Engineer: The site on this CBS domain-containing protein from Reinekea mixes exposed hydrophobic side chains with acidic ones, much of it on loops. How does a helical minibinder cover the greasy parts while accommodating the charges?

The target is: DKMLVKNIMTAKVYTVEATSSFTTMQAIFEREAFHHLLVEDQGLLLGVISDRDILKNISEQVRNDNLEFPQTLTAEDIMTTPVISVDQETPINTASILLLENNISCLPVVDADYNIDGILTWKDILRYHIYNT

The starting binder is: QRKRLLLRYSRIELNFLLRQLRRAKRARKAAVDPEDAEIESEVVRLFRRQLRNLARVFGRLVAKFGDDDDVDFLYNMLKEFDAVDDDDDDY

The predicted pose of the binder on its target:
């Protein structure tokens, strides 16, 4: 009776290419109400960027007087890699322990070719527990 | 170059998956509660699957775009994967 990642994951996920600029990423975060971007090339998952990553890098660039960073800083420069990911057949309890033990807030969901299927966040897991308790 | 980027990050992820597989196998062996042991068994199965999948993807990338260093990496990674599966199930 194990609920699987595919049953609760968010299939619509926003991605950027490794070369995407800070300006591009900021515009996506401003337009959309989510906290993570997945970095990919040709569909292959490369990394994850969170709101926290954006804020941390802004602070570092301002401290270093790099005022050109909106055009020169790329997704590859700030993404988190390597990435813990799961697949659609992963049990939710397993995914939950991975989030907890690694102090992370999201898990990319990939298929057998390492193409992105979606994302699983604490919000997805919490929603499941609230509506299925 | 874009092709070299795919090779680079795939190698990073493969090494990471090996470390995660080792960590998960140790956690499974150390688990006291049967429910925790079952969860860790699922983690082991997940990382084993992902390692196999990404190794296959990497092999295709190496065949198309790789150099001798990438081939050596694949060979050594597969040897380490086989060694990690050299399980001490305590028979």
């Amino acid at each position: 009776d194990k609920m699987l990642v595919k049953n609760i994951m968010t299939a619509k996920v926003y991605t950027v290419e490794a070369t995407s600029s800070f300006t591009t990423m900021q515009a996506i975060f401003e337009r959309e109400a989510f906290h993570h971007l997945l970095v990919e090339d040709q569909g292959l998952l490369l990394g994850v960027i969170s709101d926290r990553d954006i804020l941390k890098n802004i602070s570092e660039q301002v401290r270093n007087d790099n005022l050109e960073f909106p055009q020169t800083l790329t997704a590859e420069d700030i993404m988190t890699t390597p990435v813990i990911s799961v697949d659609q057949e992963t049990p939710i309890n397993t995914a939950s322990i991975l989030l907890l033990e690694n102090n992370i807030s999201c898990l990319p969901v990939v298929d057998a070719d390492y193409n992105i299927d979606g994302i699983l966040t604490w919000k997805d897991i919490l929603r499941y527990h609230i509506y299925n308790t | 170059q874009r092709k070299r980027l795919l090779l680079r990050y795939s190698r990073i992820e493969l090494n990471f998956l090996l470390r995660q597989l080792r960590r998960a196998k140790r956690a499974r062996k150390a688990a006291v509660d049967p429910e925790d042991a079952e969860i860790e068994s699922e983690v082991v199965r997940l990382f084993r699957r992902q390692l196999r999948n990404l190794a296959r993807v990497f092999g295709r990338l190496v065949a198309k775009f790789g150099d001798d260093d990438d081939v050596d990496f694949l060979y050594n990674m597969l040897k380490e994967f086989d060694a990690v599966d050299d399980d001490d199930d305590d028979y």

Analyst: Its first two helices form the interface. Every structure and outcome here is a computed prediction, with no laboratory measurement behind it.

Engineer: Binder E42 pairs with target K2 and touches P91 and T94, binder L46 rests on target V86, and binder R56 bonds to target A112 and D113. What does E42D/L46N/R56G do to the complex?

Analyst: It weakens it greatly, by prediction. D42 keeps only target T94, N46 reaches target L98 and the S85 backbone, and G56 loses its contacts. Lost hydrophobic cover and salt bridges could both contribute.

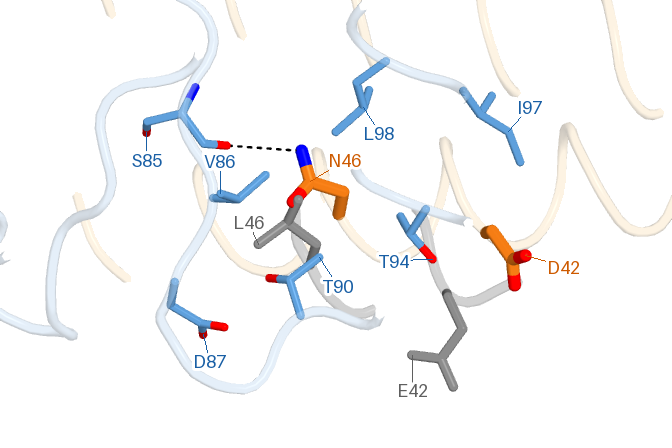
Binder L46N and E42D near target S85, V86 and T94, with old side chains gray, new ones orange and target residues blue. Here and below, any dashes link polar atoms that lie close in one sampled model; the text counts only contacts that most of the models share.

Engineer: Binder E13, F47 and N53 contact the target's V83 backbone, L98 and A112, respectively. Does binding get worse or better with E13D/F47L/N53Q?

Analyst: Much worse, most likely. No reliable bound arrangement emerges. The shorter aspartate may miss the backbone, but the three effects cannot be separated.

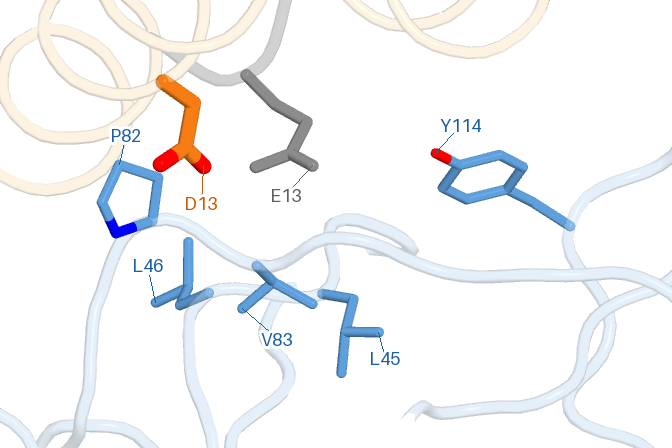
Binder E13D near target P82 and V83.

Engineer: Binder I39 touches target I97, and binder L46 touches target V86. If I introduce I39V/L46F, does binding go down?

Analyst: Yes, predicted binding drops sharply. V39 retains target I97, and F46 adds target T90, T94 and L98. Binder F16 and E42 lose some packing, so the rigid ring may disturb the fit, though I39V could also matter.

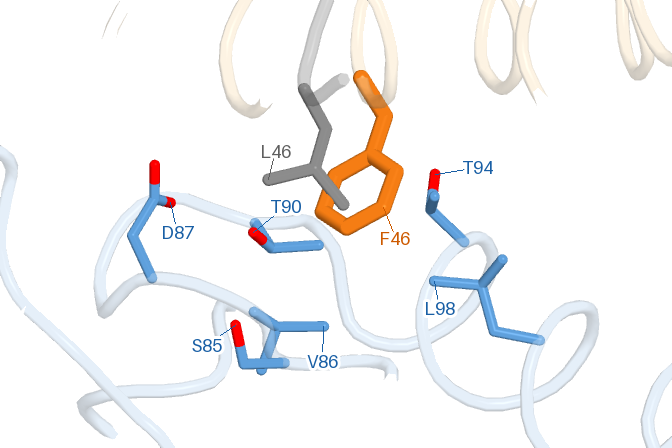
Binder L46F among target V86, T90, T94 and L98.

Engineer: Binder L6 lies against target D41 and L44, while binder L51 has no stable partner. What does L6R/L51T do to the strength of the complex?

Analyst: It strengthens it in the prediction and becomes the best design so far. R6 keeps that packing, forms a salt bridge with target D41 and hydrogen-bonds to target Q42. Arginine's long stem and charged tip plausibly suit this mixed patch, although T51, still without a partner, could contribute indirectly.

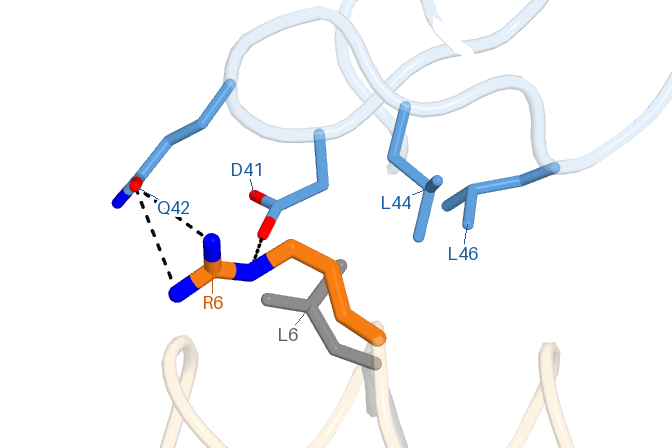
Binder L6R beside target D41, Q42 and L44.

Engineer: Building on that, binder E42 meets target K2, P91 and T94, and binder R56 bonds to the target's A112 backbone. Is E42W/R56L worse or better?

Analyst: Worse, the prediction says. W42 keeps the packing but cannot pair with target K2, and L56 has no lasting contact. Both give up polar interactions, which may explain it.

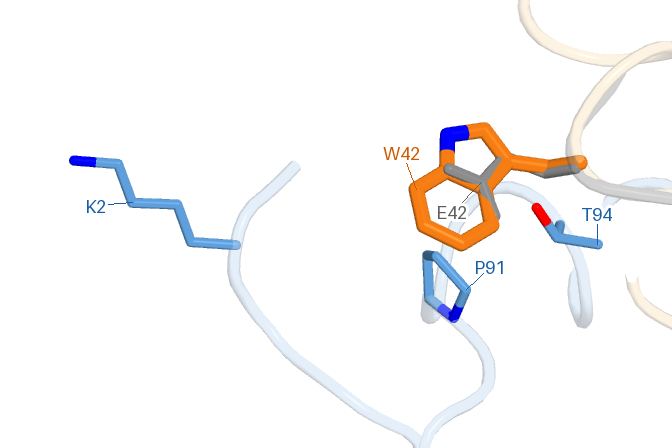
Binder E42W near target K2, P91 and T94.

Engineer: Binder L5 only grazes target A18, D41 and E76, and binder E42 has those same partners. Does binding fall with L5V/E42P?

Analyst: Yes, computed binding falls steeply, with no dependable placement. Proline lacks the backbone hydrogen a helix needs, so it may distort the second helix.

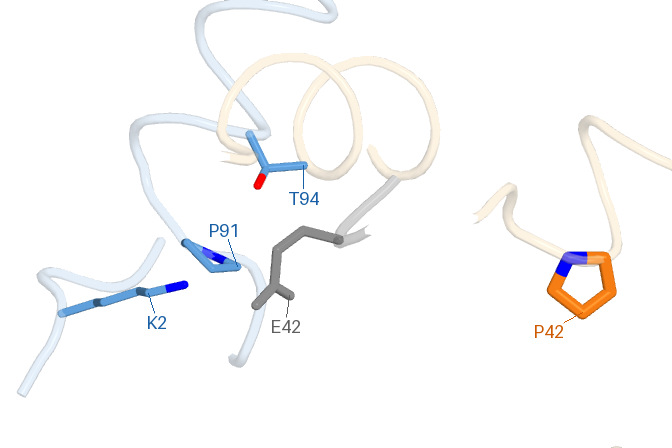
Binder E42P, overlaid on the earlier pose, near target K2, P91 and T94.

Engineer: Binder L46 touches target V86, binder Q50 hydrogen-bonds to target S85, and binder Q50 and L54 both touch target Y114. What does L46I/Q50R/L54Q do?

Analyst: It is predicted to weaken the complex severely, leaving the binder's position uncertain. Extra charge and polarity near the target's tyrosine may be unwelcome.

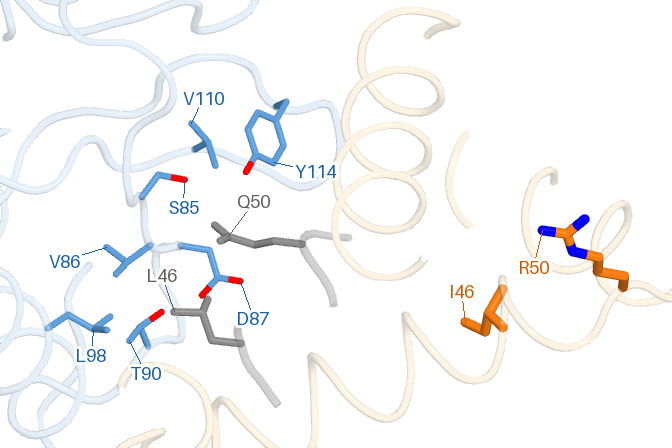
Binder Q50R and L46I, overlaid on the earlier pose, near target S85, V86 and Y114.

Engineer: Binder I12 sits on target P82, and binder I39 on target I97. Worse or better with I12M/I39L?

Analyst: Worse, most likely. L39 keeps its partner, but M12 merely brushes target T81 and P82. Compact isoleucine may fit the proline better than flexible methionine.

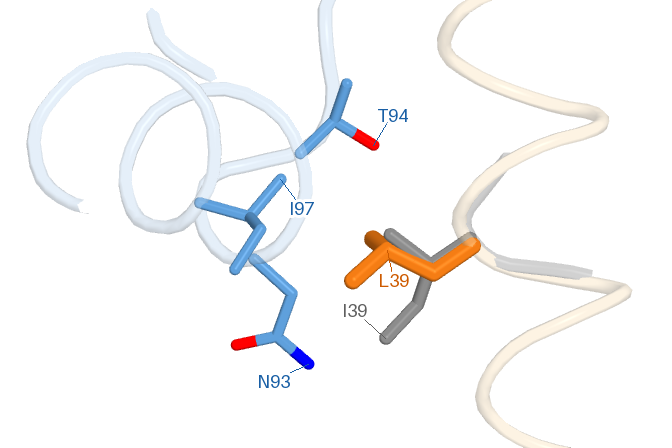
Binder I39L near target N93, T94 and I97.

Engineer: Binder E40 lies near target E101, binder Q50 contacts target S85 and Y114, and binder M77 has no regular partner. If I introduce E40R/Q50L/M77I, does binding go down?

Analyst: No, predicted binding goes up, making this the best design so far. R40 turns a like-charge pairing into a salt bridge with target E101. L50 gives up the hydrogen bonds to target S85 but stays on Y114, and I77 remains off the interface. The charge reversal is a plausible cause, though it is never tested alone.

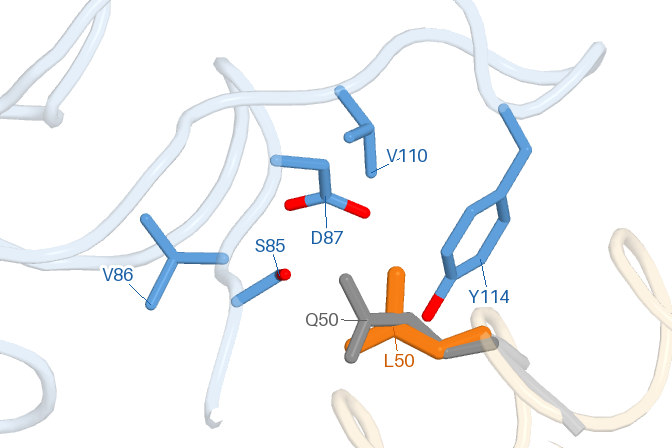
Binder Q50L near target S85 and Y114.

Engineer: In that design, binder E38 has no consistent contact, and binder L46 still touches target V86. What does E38L/L46M do to the complex?

Analyst: Nothing notable is predicted, so neither substitution is kept. L38 finds no partner, while M46 adds target T90 and L98. A flexible hydrophobic chain seems tolerated there, but extra contacts need not bring a gain.

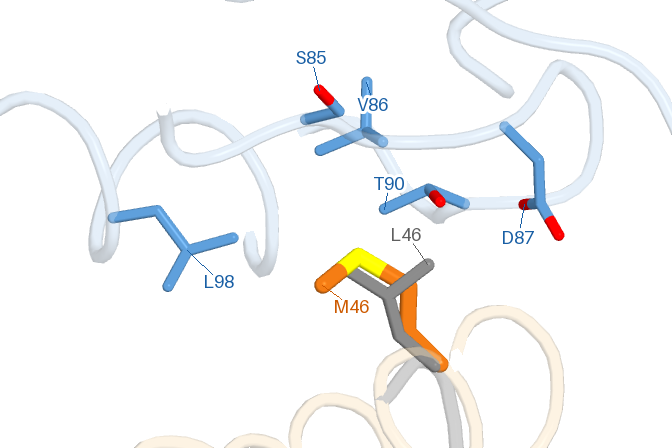
Binder L46M among target V86, T90 and L98.

Engineer: Binder R6 engages target D41, Q42 and L44, and binder N53 touches target A112. Does R6S/N53F make binding worse or better?

Analyst: Far worse, by prediction, and no convincing complex forms. Serine cannot replace the salt bridge, and phenylalanine may crowd the target's loop.

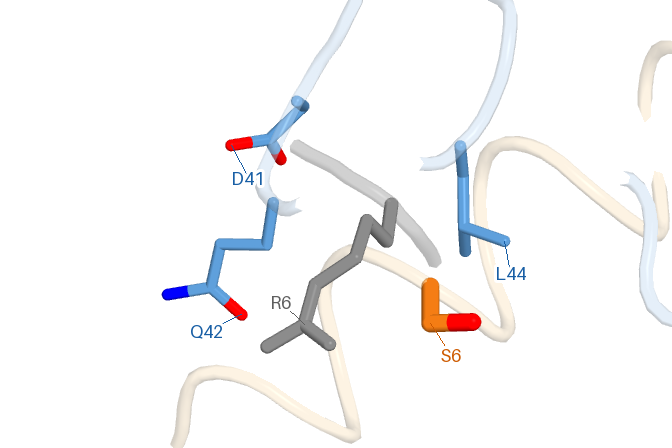
Binder R6S beside target D41, Q42 and L44.

Engineer: Binder R23 skims target N102, binder I39 touches target N93 and I97, and binder E42 touches target P91 and T94. Does binding drop with R23K/I39T/E42P?

Analyst: Yes, it is expected to drop heavily, and the placement is unresolved. Proline is again a suspect, while threonine also makes a hydrophobic contact more polar.

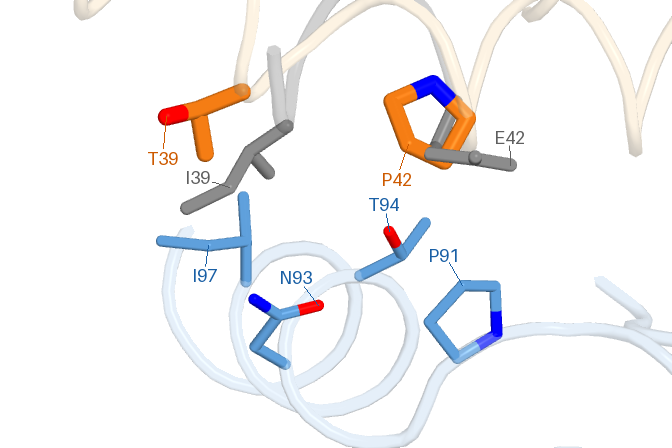
Binder I39T and E42P, overlaid on the earlier pose, near target P91, T94 and I97.

Engineer: Binder R49 pairs with target D87, and binder L50 touches target Y114. What does R49F/L50F do to the complex?

Analyst: It weakens it greatly in the prediction. F49 trades the salt bridge for contact with target A112, and F50 spreads over target S85, V86, D87, V110 and Y114. The binder shifts, losing its R6 salt bridge and E13 backbone bond, so the rings may be too bulky.

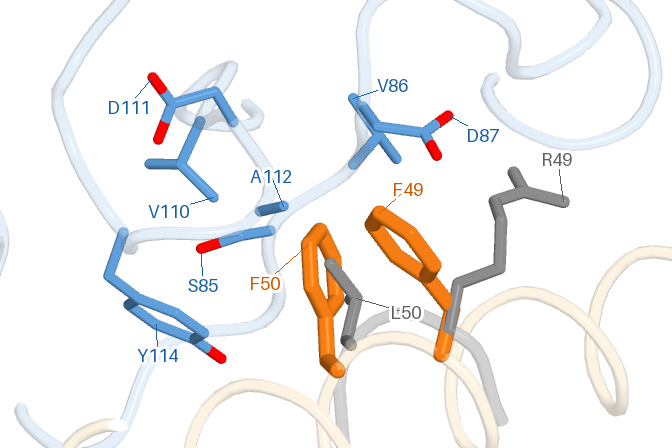
Binder L50F and R49F near target D87, A112 and Y114.

Engineer: Binder F47, L54 and V57 touch target L98, Y114 and D113, respectively. Worse or better with F47I/L54V/V57N?

Analyst: Much worse, most likely. I47 loses its partner, V54 keeps its own, and N57 bonds to the target's D113 backbone. Binder E13 also lets go of the target's V83 backbone. Smaller hydrophobic side chains may seat the binder less well.

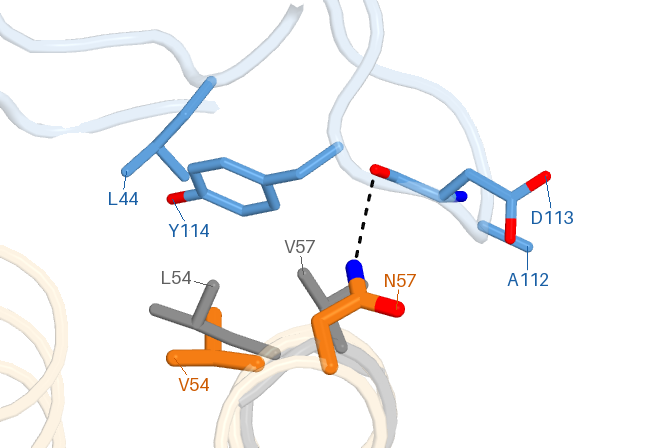
Binder V57N and L54V near target D113 and Y114.

Engineer: Binder R6 holds target D41, Q42 and L44, binder F16 covers target P82, V83 and I84, and binder E38 is unpartnered. Does binding go down with R6N/F16V/E38R?

Analyst: Yes, modelled binding drops. N6 hydrogen-bonds to target D41 without a salt bridge, V16 reaches only target P82, and R38 puts positive charge near target K2. Any of these could be costly.

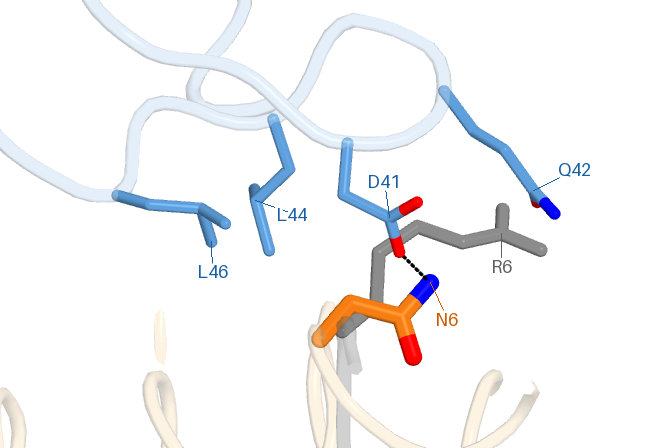
Binder R6N beside target D41, Q42 and L44.

Engineer: Binder R2 hardly reaches target D41, and binder E42 rests on target P91 and T94. What does R2S/E42D do?

Analyst: Predicted strength barely changes, so neither is kept. S2 hydrogen-bonds to target D41, and D42 keeps the packing while pairing with target K2, though binder R6 loses its bond to target Q42. This suggests the earlier E42D/L46N/R56G loss owed more to its other substitutions.

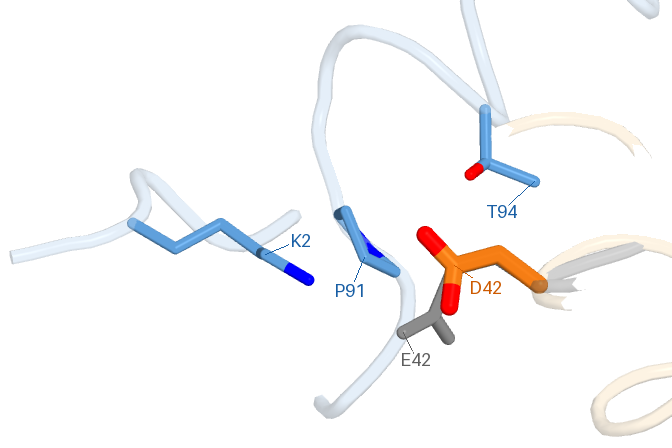
Binder E42D near target K2, P91 and T94.

Engineer: Binder I12 touches target P82, and binder E42 touches target P91 and T94. Does binding get worse or better with I12T/E42R?

Analyst: Far worse, most likely, with no trustworthy docking. Threonine offers less hydrophobic surface, and arginine might repel target K2.

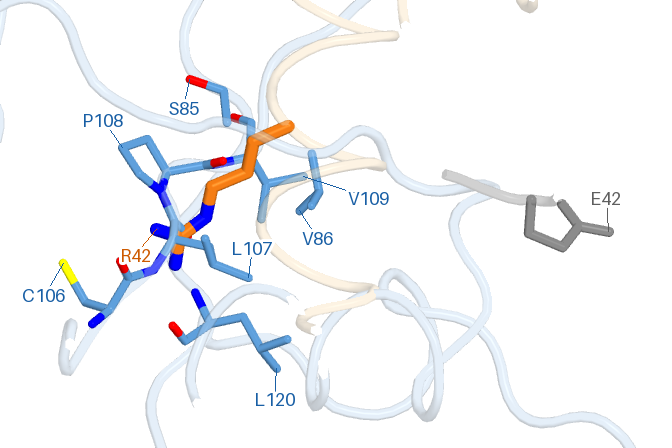
Binder E42R, overlaid on the earlier pose, with target S85, V86 and L107.

Engineer: Which design comes out best overall?

Analyst: The one carrying L6R/E40R/Q50L/L51T/M77I, whose interface is confidently modelled and predicted to be stronger than the starting one.

Its sequence is: QRKRLRLRYSRIELNFLLRQLRRAKRARKAAVDPEDAEIRSEVVRLFRRLTRNLARVFGRLVAKFGDDDDVDFLYNILKEFDAVDDDDDDY

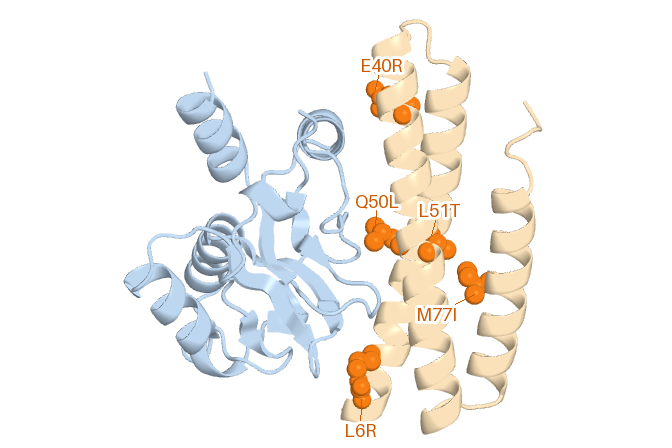
The final complex, with the target pale blue, the binder pale orange and substituted side chains as orange spheres.

Engineer: So what does this target want from a binder?

Analyst: The predictions favor arginines facing its acids: binder positions 6, 8, 40 and 49 opposite target D41, E76, E101 and D87, and 56 and 60 opposite target D113. They favor well-fitted hydrophobic side chains, with binder I12 and F16 on the target loop around P82, I39 on target I97, leucine or methionine at 46 on target V86, F47 on target L98, and L50 and L54 on target Y114. Binder Y9 and E13 add hydrogen bonds to target E76 and the V83 backbone, and an acid suits binder position 42.

They disfavor proline in the second helix, aromatic rings at binder positions 46, 49 and 50, and shortening the side chains at 6, 16 and 47. Because substitutions always come in groups, these preferences for individual positions remain inferences.